The target is shikimate kinase from Lachnospiraceae.

Target sequence: MNSLQKQHLILIGFMGTGKSTVARQLSRQLELPFFEMDEMIVQEQGMEISNIFQEKGEAYFRDLETALLKKLLQEEKGILSCGGGIILRDENIQAMKKHGTVILLTAKPETILKRVQHNQSRPVLNGKKNIDDITKLMKEREERYHMTADILISTDGKSLSQICEEIADMITK

Starting nanobody, numbered sequentially along the chain: QVQLVESGGGLVQAEGSLRLSCLVSGDDFSEYIMGWYRQAPGKQREFVARIYRNGSAAYADSVRGRFTISKDNSKKTLYLQMGSLQPEDTAVYYCRLFDGLDYWGQGTQVTVSS

Predicted complex (target, then binder):
């Protein structure tokens, strides 16, 4: 395989940047299937990610994440909505850059906090409820996000329609 | 929760025809991208056909020109019209649906006798 696998659209970014919503809308606009990787892992394991971390450990979850990524990148062209930690493994970064166009969605820490403040299903954020903790976590991952991305899209102050049009314009250049 | 139920399989002679159906329980049937896959004994599951929201379709090279994928939004049903069947088309055929998650039916057996 072949040029179809090199055409995947891969959404990365910190939690709360709207990757899932953007993936669904791009799927409609581009007529491509989309995949919610974290939700697929939850479906396959029959338990929430926080419970996977607690009962089986983070390394176990990262193994599932890597395996699912590689499986999806071998299928027909699609849109992958990746978990926030996908960039923590170099082999994931290498696979993404080899098989697709990587799109980084960003938002300011304040925006992230507002979007995730009522969501306790993200193990990395458990106990991290303020702007300083979120900013620190975002900073720790910032370089890896930027080294992975082919396209960077800020989501602050933009509608879903604006974000998706900007992405569509950039992937057709 | 989405459920997929395939039907229409059976035994057919070479050069014959069958029409497979996949009934979908989801509320947003018209918004789904769907497809058919098949698995012959001892082989990996392989892509057969996919239909997009607007009705356009993609096919594996091995079935192009012989199979037609279609859907009826009002009946929430995906179809695969299979013509000019050959023994090599013998497999369990699966309906697949993409909506953030990956949904599969349980499959329907198609057996093509020589």
């Amino acid at each position: 395989m072949n040029s179809l696998q090199k055409q995947h659209l891969i959404l990365i970014g910190f939690m709360g940047t709207g990757k899932s919503t953007v993936a669904r809308q791009l799927s409609r606009q581009l007529e491509l299937p989309f995949f919610e990787m974290d939700e697929m892992i939850v479906q396959e394991q029959g338990m929430e990610i926080s419970n996977i971390f607690q009962e089986k450990g983070e390394a176990y979850f990262r193994d599932l994440e890597t395996a699912l990524l590689k499986k999806l990148l071998q299928e027909e062209k699609g849109i992958l909505s990746c978990g926030g930690g996908i960039i923590l493994r170099d082999e994931n970064i290498q696979a993404m850059k080899k098989h697709g166009t990587v799109i980084l969605l960003t938002a300011k820490p304040e925006t992230i906090l507002k979007r995730v403040q009522h969501n306790q299903s993200r193990p990395v954020l458990n106990g991290k409820k303020n702007i300083d903790d979120i900013t620190k976590l975002m900073k720790e991952r910032e370089e890896r996000y930027h080294m992975t991305a082919d396209i960077l899209i800020s989501t602050d102050g933009k509608s879903l329609s604006q974000i998706c049009e900007e992405i569509a314009d950039m992937i057709t250049k | 929760q989405v459920q997929l139920v395939e039907s229409g399989g059976g035994l057919v002679q070479a050069e014959g025809s069958l029409r497979l159906s996949c009934l979908v329980s989801g509320d947003d049937f018209s918004e789904y991208i769907m497809g058919w896959y098949r698995q012959a004994p001892g082989k990996q599951r392989e892509f057969v056909a996919r239909i997009y929201r607007n009705g356009s379709a993609a096919y594996a090279d091995s079935v192009r020109g012989r199979f037609t994928i279609s859907k009826d939004n009002s009946k929430k049903t995906l179809y695969l019209q299979m013509g000019s069947l050959q023994p090599e088309d013998t497999a369990v055929y699966y309906c697949r649906l993409f909506d953030g998650l990956d949904y599969w039916g349980q499959g329907t057996q198609v057996t093509v006798s020589s």

All structures and outcomes here come from computational predictions of the interface, not from measurements.

## Round 1: positions 52 and 53

Does mutating the nanobody's tyrosine 52 to arginine and arginine 53 to leucine improve, impair or maintain predicted binding? It likely impairs it severely, and the starting design remains the template.

In that design, these CDR2 residues both lie against target Glu31. Arg53 also forms a salt bridge and a backbone hydrogen bond with it, touches target Arg28 and hydrogen-bonds to target Ser27. The variant cannot be placed reliably. Leucine cannot supply arginine's polar side-chain contacts, though either mutation could be responsible.

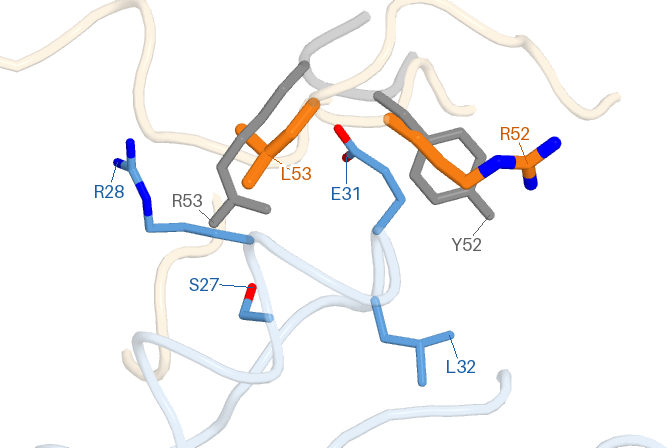
Tyrosine 52 to arginine and arginine 53 to leucine, overlaid on the template's pose near target Ser27, Arg28 and Glu31, with old side chains gray, new ones orange and target residues blue. The close-ups each come from a single predicted structure, whose polar contacts are dashed; the discussion ignores those that don't recur across predictions.

## Round 2: positions 53 and 101

Is arginine 53 to glutamate, with leucine 101 to serine, an upgrade over the template? No, it is a large predicted downgrade.

Leu101, in CDR3, rests against target Glu39, Met40 and Gln43, and serine offers much less surface. Glutamate at 53 would face the like charge of target Glu31. Both are plausible costs, but no dependable binding position emerges.

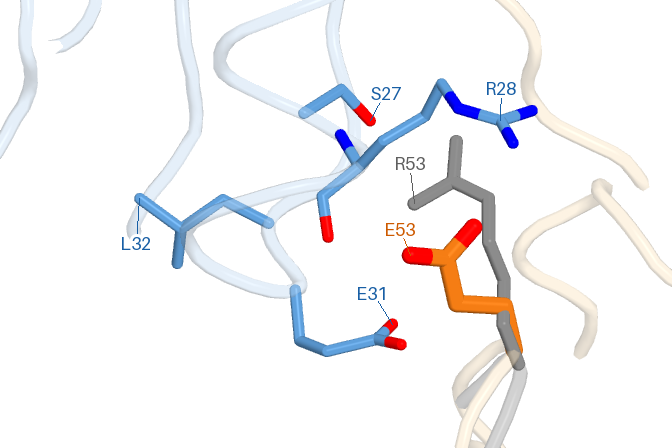
Arginine 53 to glutamate, overlaid on the template's pose beside target Ser27, Arg28 and Glu31.

## Round 3: position 99

Is aspartate 99 to histidine neutral for binding? No, it is predicted to be detrimental.

Asp99, in CDR3, forms a salt bridge with target Arg24. Histidine removes the negative charge, which may explain the loss in this template, although the model is too uncertain to show what replaces the bridge.

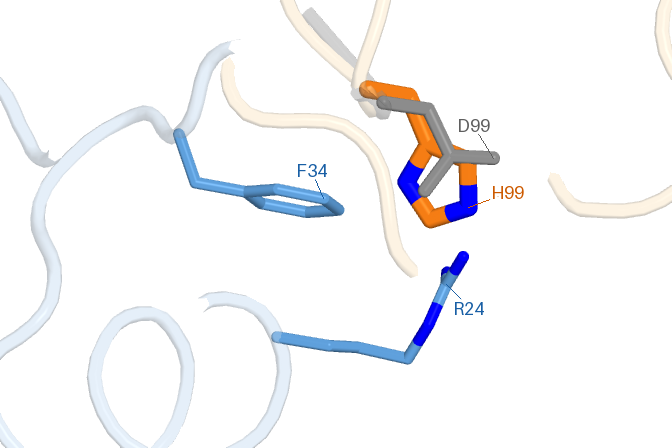
Aspartate 99 to histidine, with target Arg24 and Phe34.

## Round 4: positions 33 and 52

How should isoleucine 33 to arginine, with tyrosine 52 to phenylalanine, affect binding? The prediction is that they impair it.

Ile33, in CDR1, sits against target Leu32 and Pro33, a nonpolar patch that may not suit a long, charged side chain. Phenylalanine keeps the ring that meets target Glu31 but drops its hydroxyl. The variant's placement is uncertain, and the two effects cannot be separated.

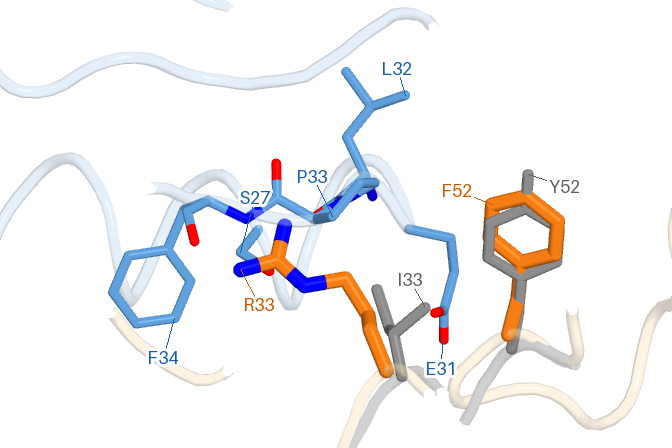
Isoleucine 33 to arginine and tyrosine 52 to phenylalanine, overlaid on the template's pose near target Glu31, Leu32 and Pro33.

## Round 5: positions 31 and 102

Do glutamate 31 to arginine and aspartate 102 to asparagine upgrade the template? No, the computed result is a steep downgrade.

The nanobody's own Glu31, in CDR1, pairs with target Arg28, while its Asp102, in CDR3, touches target Met40. Reversing the charge at 31 would turn attraction into repulsion. That seems the likelier problem, but it is not tested alone and the variant has no clear placement.

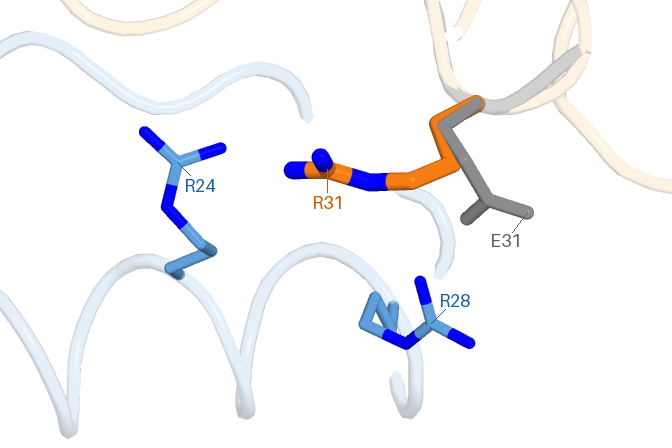
Glutamate 31 to arginine, overlaid on the template's pose near target Arg24 and Arg28.

## Round 6: position 98

Is phenylalanine 98 to methionine a neutral change? No, it is predicted to be beneficial, and the variant becomes the template.

Both side chains at this CDR3 position nestle against target Pro33 and Phe35. Methionine is still hydrophobic but more flexible, so it may fit more comfortably, though the unchanged partners do not explain the gain. Elsewhere, the nanobody's Arg53 now lies close to the like charge of target Arg28.

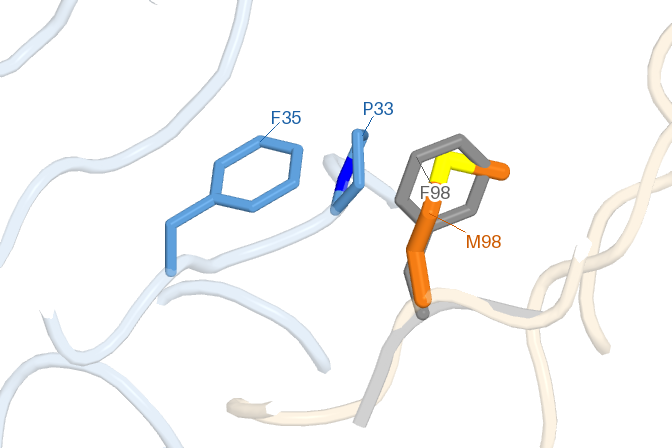
Phenylalanine 98 to methionine, with target Pro33 and Phe35.

## Round 7: positions 100 and 101

Do glycine 100 to lysine and leucine 101 to valine improve, impair or maintain binding? They likely impair it, according to the prediction.

Gly100, in CDR3, makes backbone-to-backbone hydrogen bonds with Phe34 and Glu36 in a target strand. Lysine might crowd that close pairing, and the shorter valine might not span target Glu39, Met40 and Gln43 as leucine does. The modelled complex is too uncertain to decide.

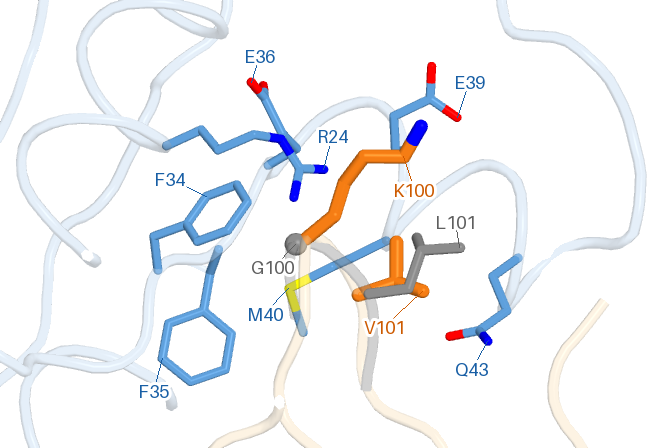
Glycine 100 to lysine and leucine 101 to valine, with target Phe34, Glu36, Glu39, Met40 and Gln43.

## Round 8: position 54

Is asparagine 54 to leucine an upgrade? No, it is predicted to be a sideways move, and Asn54 stays.

Either residue at this CDR2 position only grazes target Glu31. With so little contact, trading a polar side chain for a nonpolar one apparently matters little.

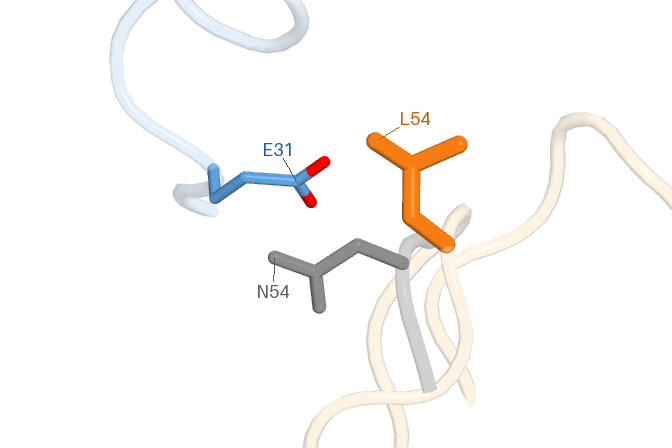
Asparagine 54 to leucine, with target Glu31.

## Round 9: positions 52 and 99

Is tyrosine 52 to serine, with aspartate 99 to histidine, neutral? No, the predicted benefit is large, and both mutations join the template.

Ser52 keeps contact with target Glu31 and adds a hydrogen bond to its backbone. His99 replaces the salt bridge to target Arg24 with a hydrogen bond and also leans on target Phe34. Nearby, the nanobody's Asn54 gains packing and a backbone hydrogen bond with target Glu31, and its Arg50 reaches the backbone of target Lys77. Two more salt bridges disappear, from Arg50 to target Glu76 and from Arg53 to target Glu31.

Removing the tyrosine ring may let CDR2 settle closer. Since His99 alone fared worse in round 3, before Met98 and Ser52 were present, its value seems to depend on context. The gain belongs to the combination.

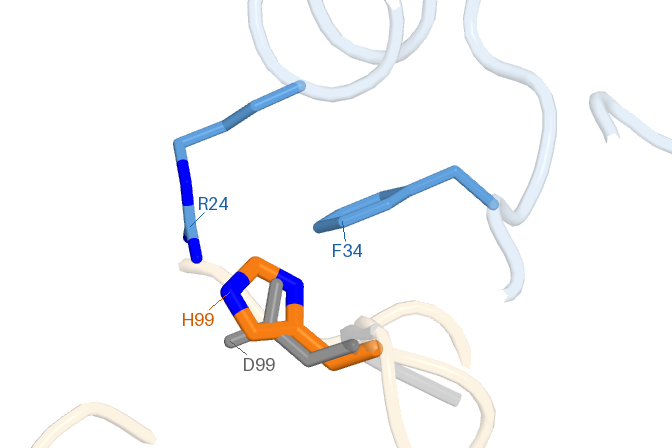
Aspartate 99 to histidine, with target Arg24 and Phe34.

## Round 10: positions 96 and 103

Will arginine 96 to leucine and tyrosine 103 to asparagine improve, impair or maintain binding? They are expected to impair it badly.

In CDR3, Arg96 forms a salt bridge with target Glu75, whereas Tyr103 only brushes target Gln43. Losing the bridge is the obvious suspect, but the tyrosine could also support the loop. The variant finds no trustworthy position on the target.

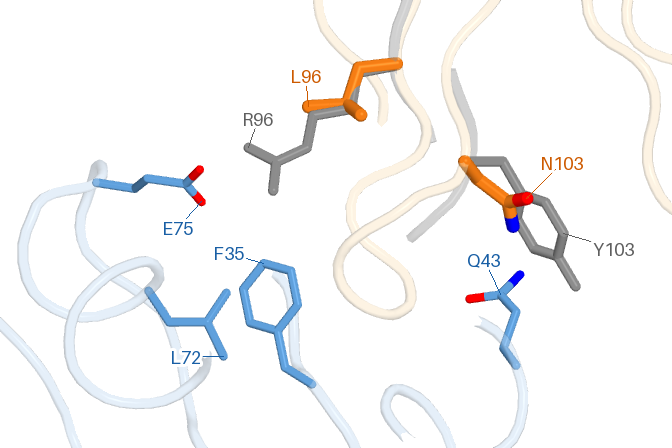
Arginine 96 to leucine and tyrosine 103 to asparagine, overlaid on the template's pose near target Gln43 and Glu75.

## Round 11: positions 53 and 100

Does arginine 53 to serine, with glycine 100 to threonine, upgrade the template? No, it is a major predicted downgrade.

Ser53 loses arginine's hydrogen bonds to target Ser27 and Glu31 and scarcely reaches target Arg28. Thr100 keeps the backbone pairing with target Phe34 and Glu36 and adds packing against both. The nanobody's Ser52 and Asn54 lose their backbone hydrogen bonds with target Glu31, while Asn54 and Ser56 form other bonds to it. Its Arg50 trades target Lys77 for a salt bridge with target Glu76. The new contacts apparently fail to compensate, and either mutation may contribute.

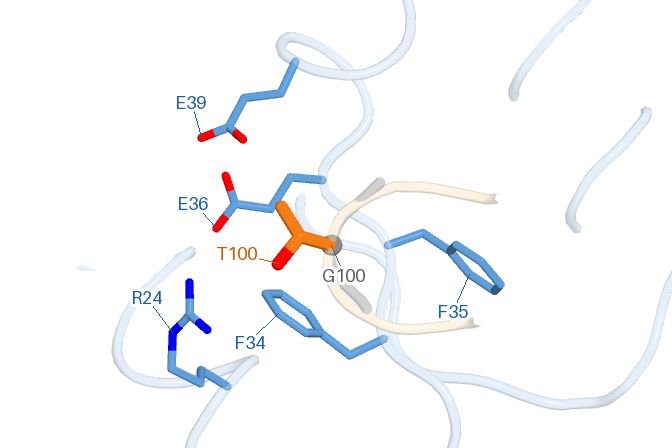
Glycine 100 to threonine, with target Phe34, Glu36 and Glu39.

## Round 12: position 100

Is glycine 100 to asparagine neutral on its own? No, it is computed to be highly detrimental.

Asn100 preserves the backbone bonds to target Phe34 and Glu36, packs against both and adds a hydrogen bond to target Glu39. However, the nanobody's Arg50 loses target Pro33 and Lys77, and its Ser52 loses the bond to target Glu31. Its Asp102 now touches target Phe35 and approaches the like charge of target Glu75. A side chain at 100 may shift the whole nanobody, so local gains can cost more elsewhere.

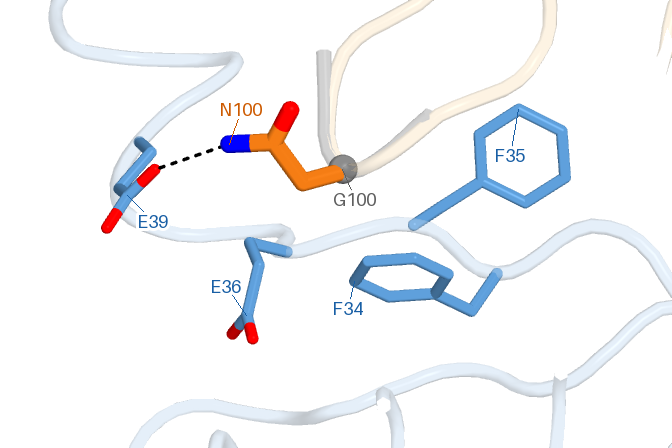
Glycine 100 to asparagine, with target Phe34, Glu36 and Glu39.

## Round 13: positions 53 and 96

What do arginine 53 to glutamate and arginine 96 to proline do to predicted binding? They likely impair it greatly.

The pair removes the arginine that contacts target Ser27 and Arg28, along with the one that bridges to target Glu75. Proline could also distort the base of CDR3. No reliable complex is predicted, so these remain possibilities.

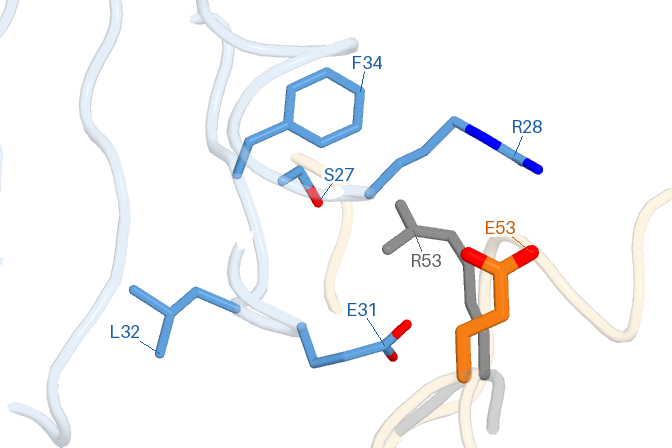
Arginine 53 to glutamate, overlaid on the template's pose near target Ser27, Arg28 and Glu31.

## Round 14: position 101

Is leucine 101 to serine an upgrade by itself? No, it is a predicted downgrade.

Serine exchanges packing against target Glu39, Met40 and Gln43 for a hydrogen bond to Gln43. The nanobody's Ser52 and Asn54 also lose their backbone bonds with target Glu31. This target helix seems to reward nonpolar coverage more than a small polar contact.

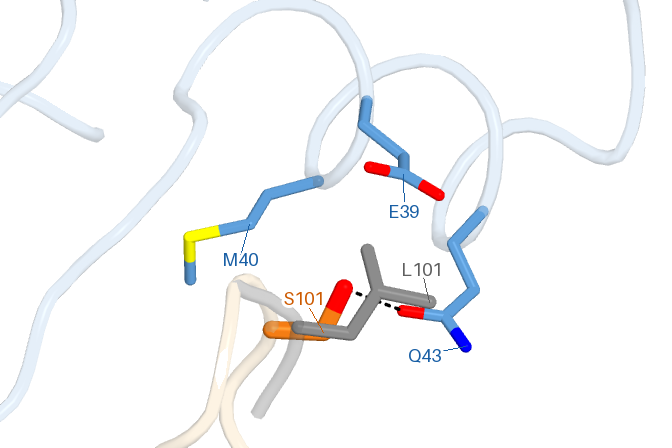
Leucine 101 to serine, with target Glu39, Met40 and Gln43.

## Round 15: position 50

Is arginine 50 to glycine a neutral change? No, the predicted harm is large.

Arg50, in CDR2, lies against target Pro33 and hydrogen-bonds to the backbone of target Lys77. Glycine makes no lasting contact. The backbone bonds linking Ser52 and Asn54 to target Glu31 also vanish, although the nanobody's Asp102 picks up target Phe35. The long arginine probably helps hold CDR2 in place.

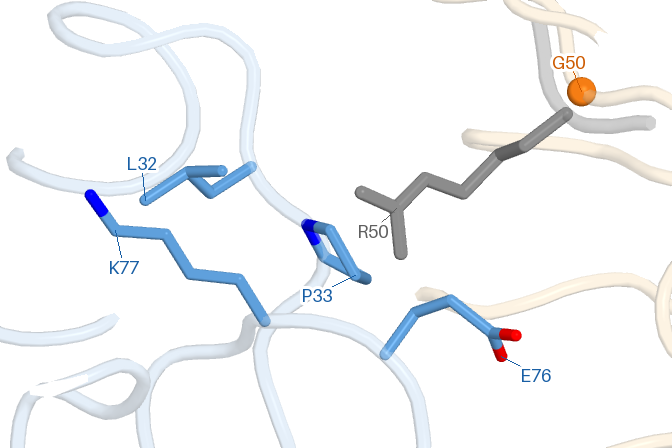
Arginine 50 to glycine, with target Pro33, Glu76 and Lys77.

## Round 16: positions 33 and 102

Do isoleucine 33 to threonine and aspartate 102 to serine improve, impair or maintain predicted binding? They likely improve it, and both enter the template.

Thr33 keeps target Pro33 but gives up target Leu32. Ser102 only skims target Met40 and Gln43, where aspartate rested on Met40. The nanobody's Arg53 shifts its hydrogen bonding from target Ser27 to the backbone of target Arg28 and regains its salt bridge with target Glu31. Framework Tyr37 loses a hydrogen bond to target Glu76. Smaller side chains may ease the fit, and removing a negative charge may suit this acidic region, but neither mutation is tested alone.

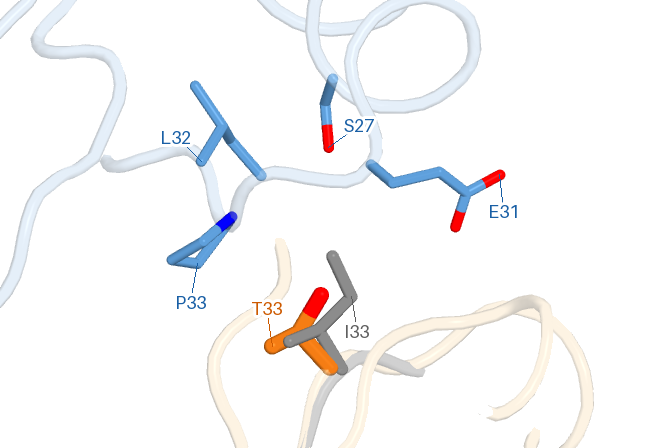
Isoleucine 33 to threonine, with target Leu32 and Pro33.

## Round 17: positions 53 and 101

Is arginine 53 to tryptophan, with leucine 101 to tryptophan, an upgrade? No, it is predicted to be a severe downgrade.

Tryptophan cannot reproduce Arg53's salt bridge with target Glu31, and it may be too bulky for leucine's place against target Glu39, Met40 and Gln43. The model cannot seat this variant convincingly.

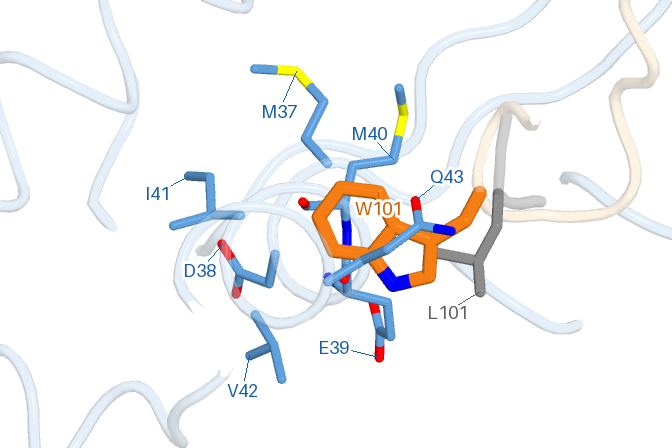
Leucine 101 to tryptophan, overlaid on the template's pose near target Glu39, Met40 and Gln43.

## Round 18: positions 101 and 102

Is leucine 101 to tryptophan, with serine 102 to tyrosine, neutral? No, it is expected to be strongly detrimental.

Two large rings replace a well-packed leucine and a serine that hardly meets target Met40 and Gln43. Crowding is plausible, but the variant's position is unresolved. Both designs with Trp101 fare poorly, though each carries a second mutation.

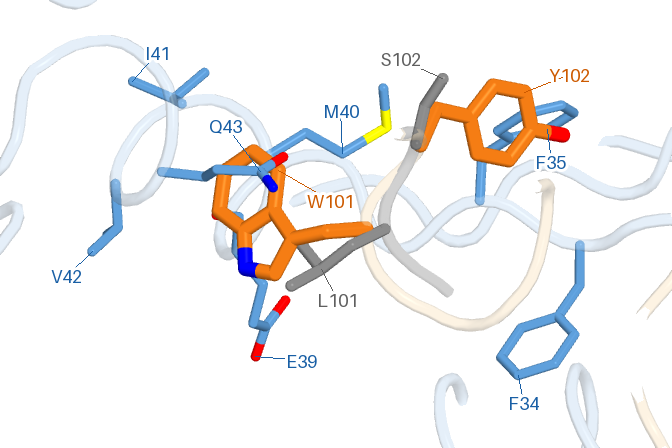
Leucine 101 to tryptophan and serine 102 to tyrosine, overlaid on the template's pose near target Glu39, Met40 and Gln43.

## What this target wants

The best design is the template from round 16, carrying Thr33, Ser52, Met98, His99 and Ser102. Its predicted binding is far better than the start's, and its interface is modelled with confidence.

Final sequence: QVQLVESGGGLVQAEGSLRLSCLVSGDDFSEYTMGWYRQAPGKQREFVARISRNGSAAYADSVRGRFTISKDNSKKTLYLQMGSLQPEDTAVYYCRLMHGLSYWGQGTQVTVSS

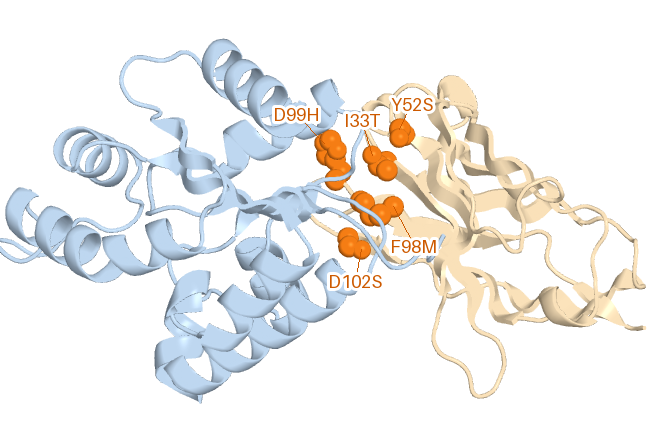
The whole final complex, with the target pale blue, the nanobody pale orange and side chains that differ from the start as orange spheres.

The predictions favor a CDR3 that lies closely along the target strand from Phe34 to Glu36. That means glycine at 100 for backbone pairing, a flexible hydrophobic methionine at 98 against target Pro33 and Phe35, and leucine at 101 against target Glu39, Met40 and Gln43. Histidine at 99 meets target Arg24 and Phe34, but is favored only alongside Ser52 and Met98.

Around this core, the models favor arginine at 50 for target Pro33 and Lys77, at 53 for target Arg28 and Glu31, and at 96 for target Glu75. The nanobody's Glu31 pairs with target Arg28, and framework Phe47 rests on target Glu76. Of these, only Arg50 is tested alone. Small polar residues suit 33, 52 and 102 in the combinations tried.

The predictions argue against adding a side chain at 100, shrinking or greatly enlarging Leu101, and removing or reversing those charges. They also favor judging the whole interface, since a mutation that adds contacts locally can loosen another loop.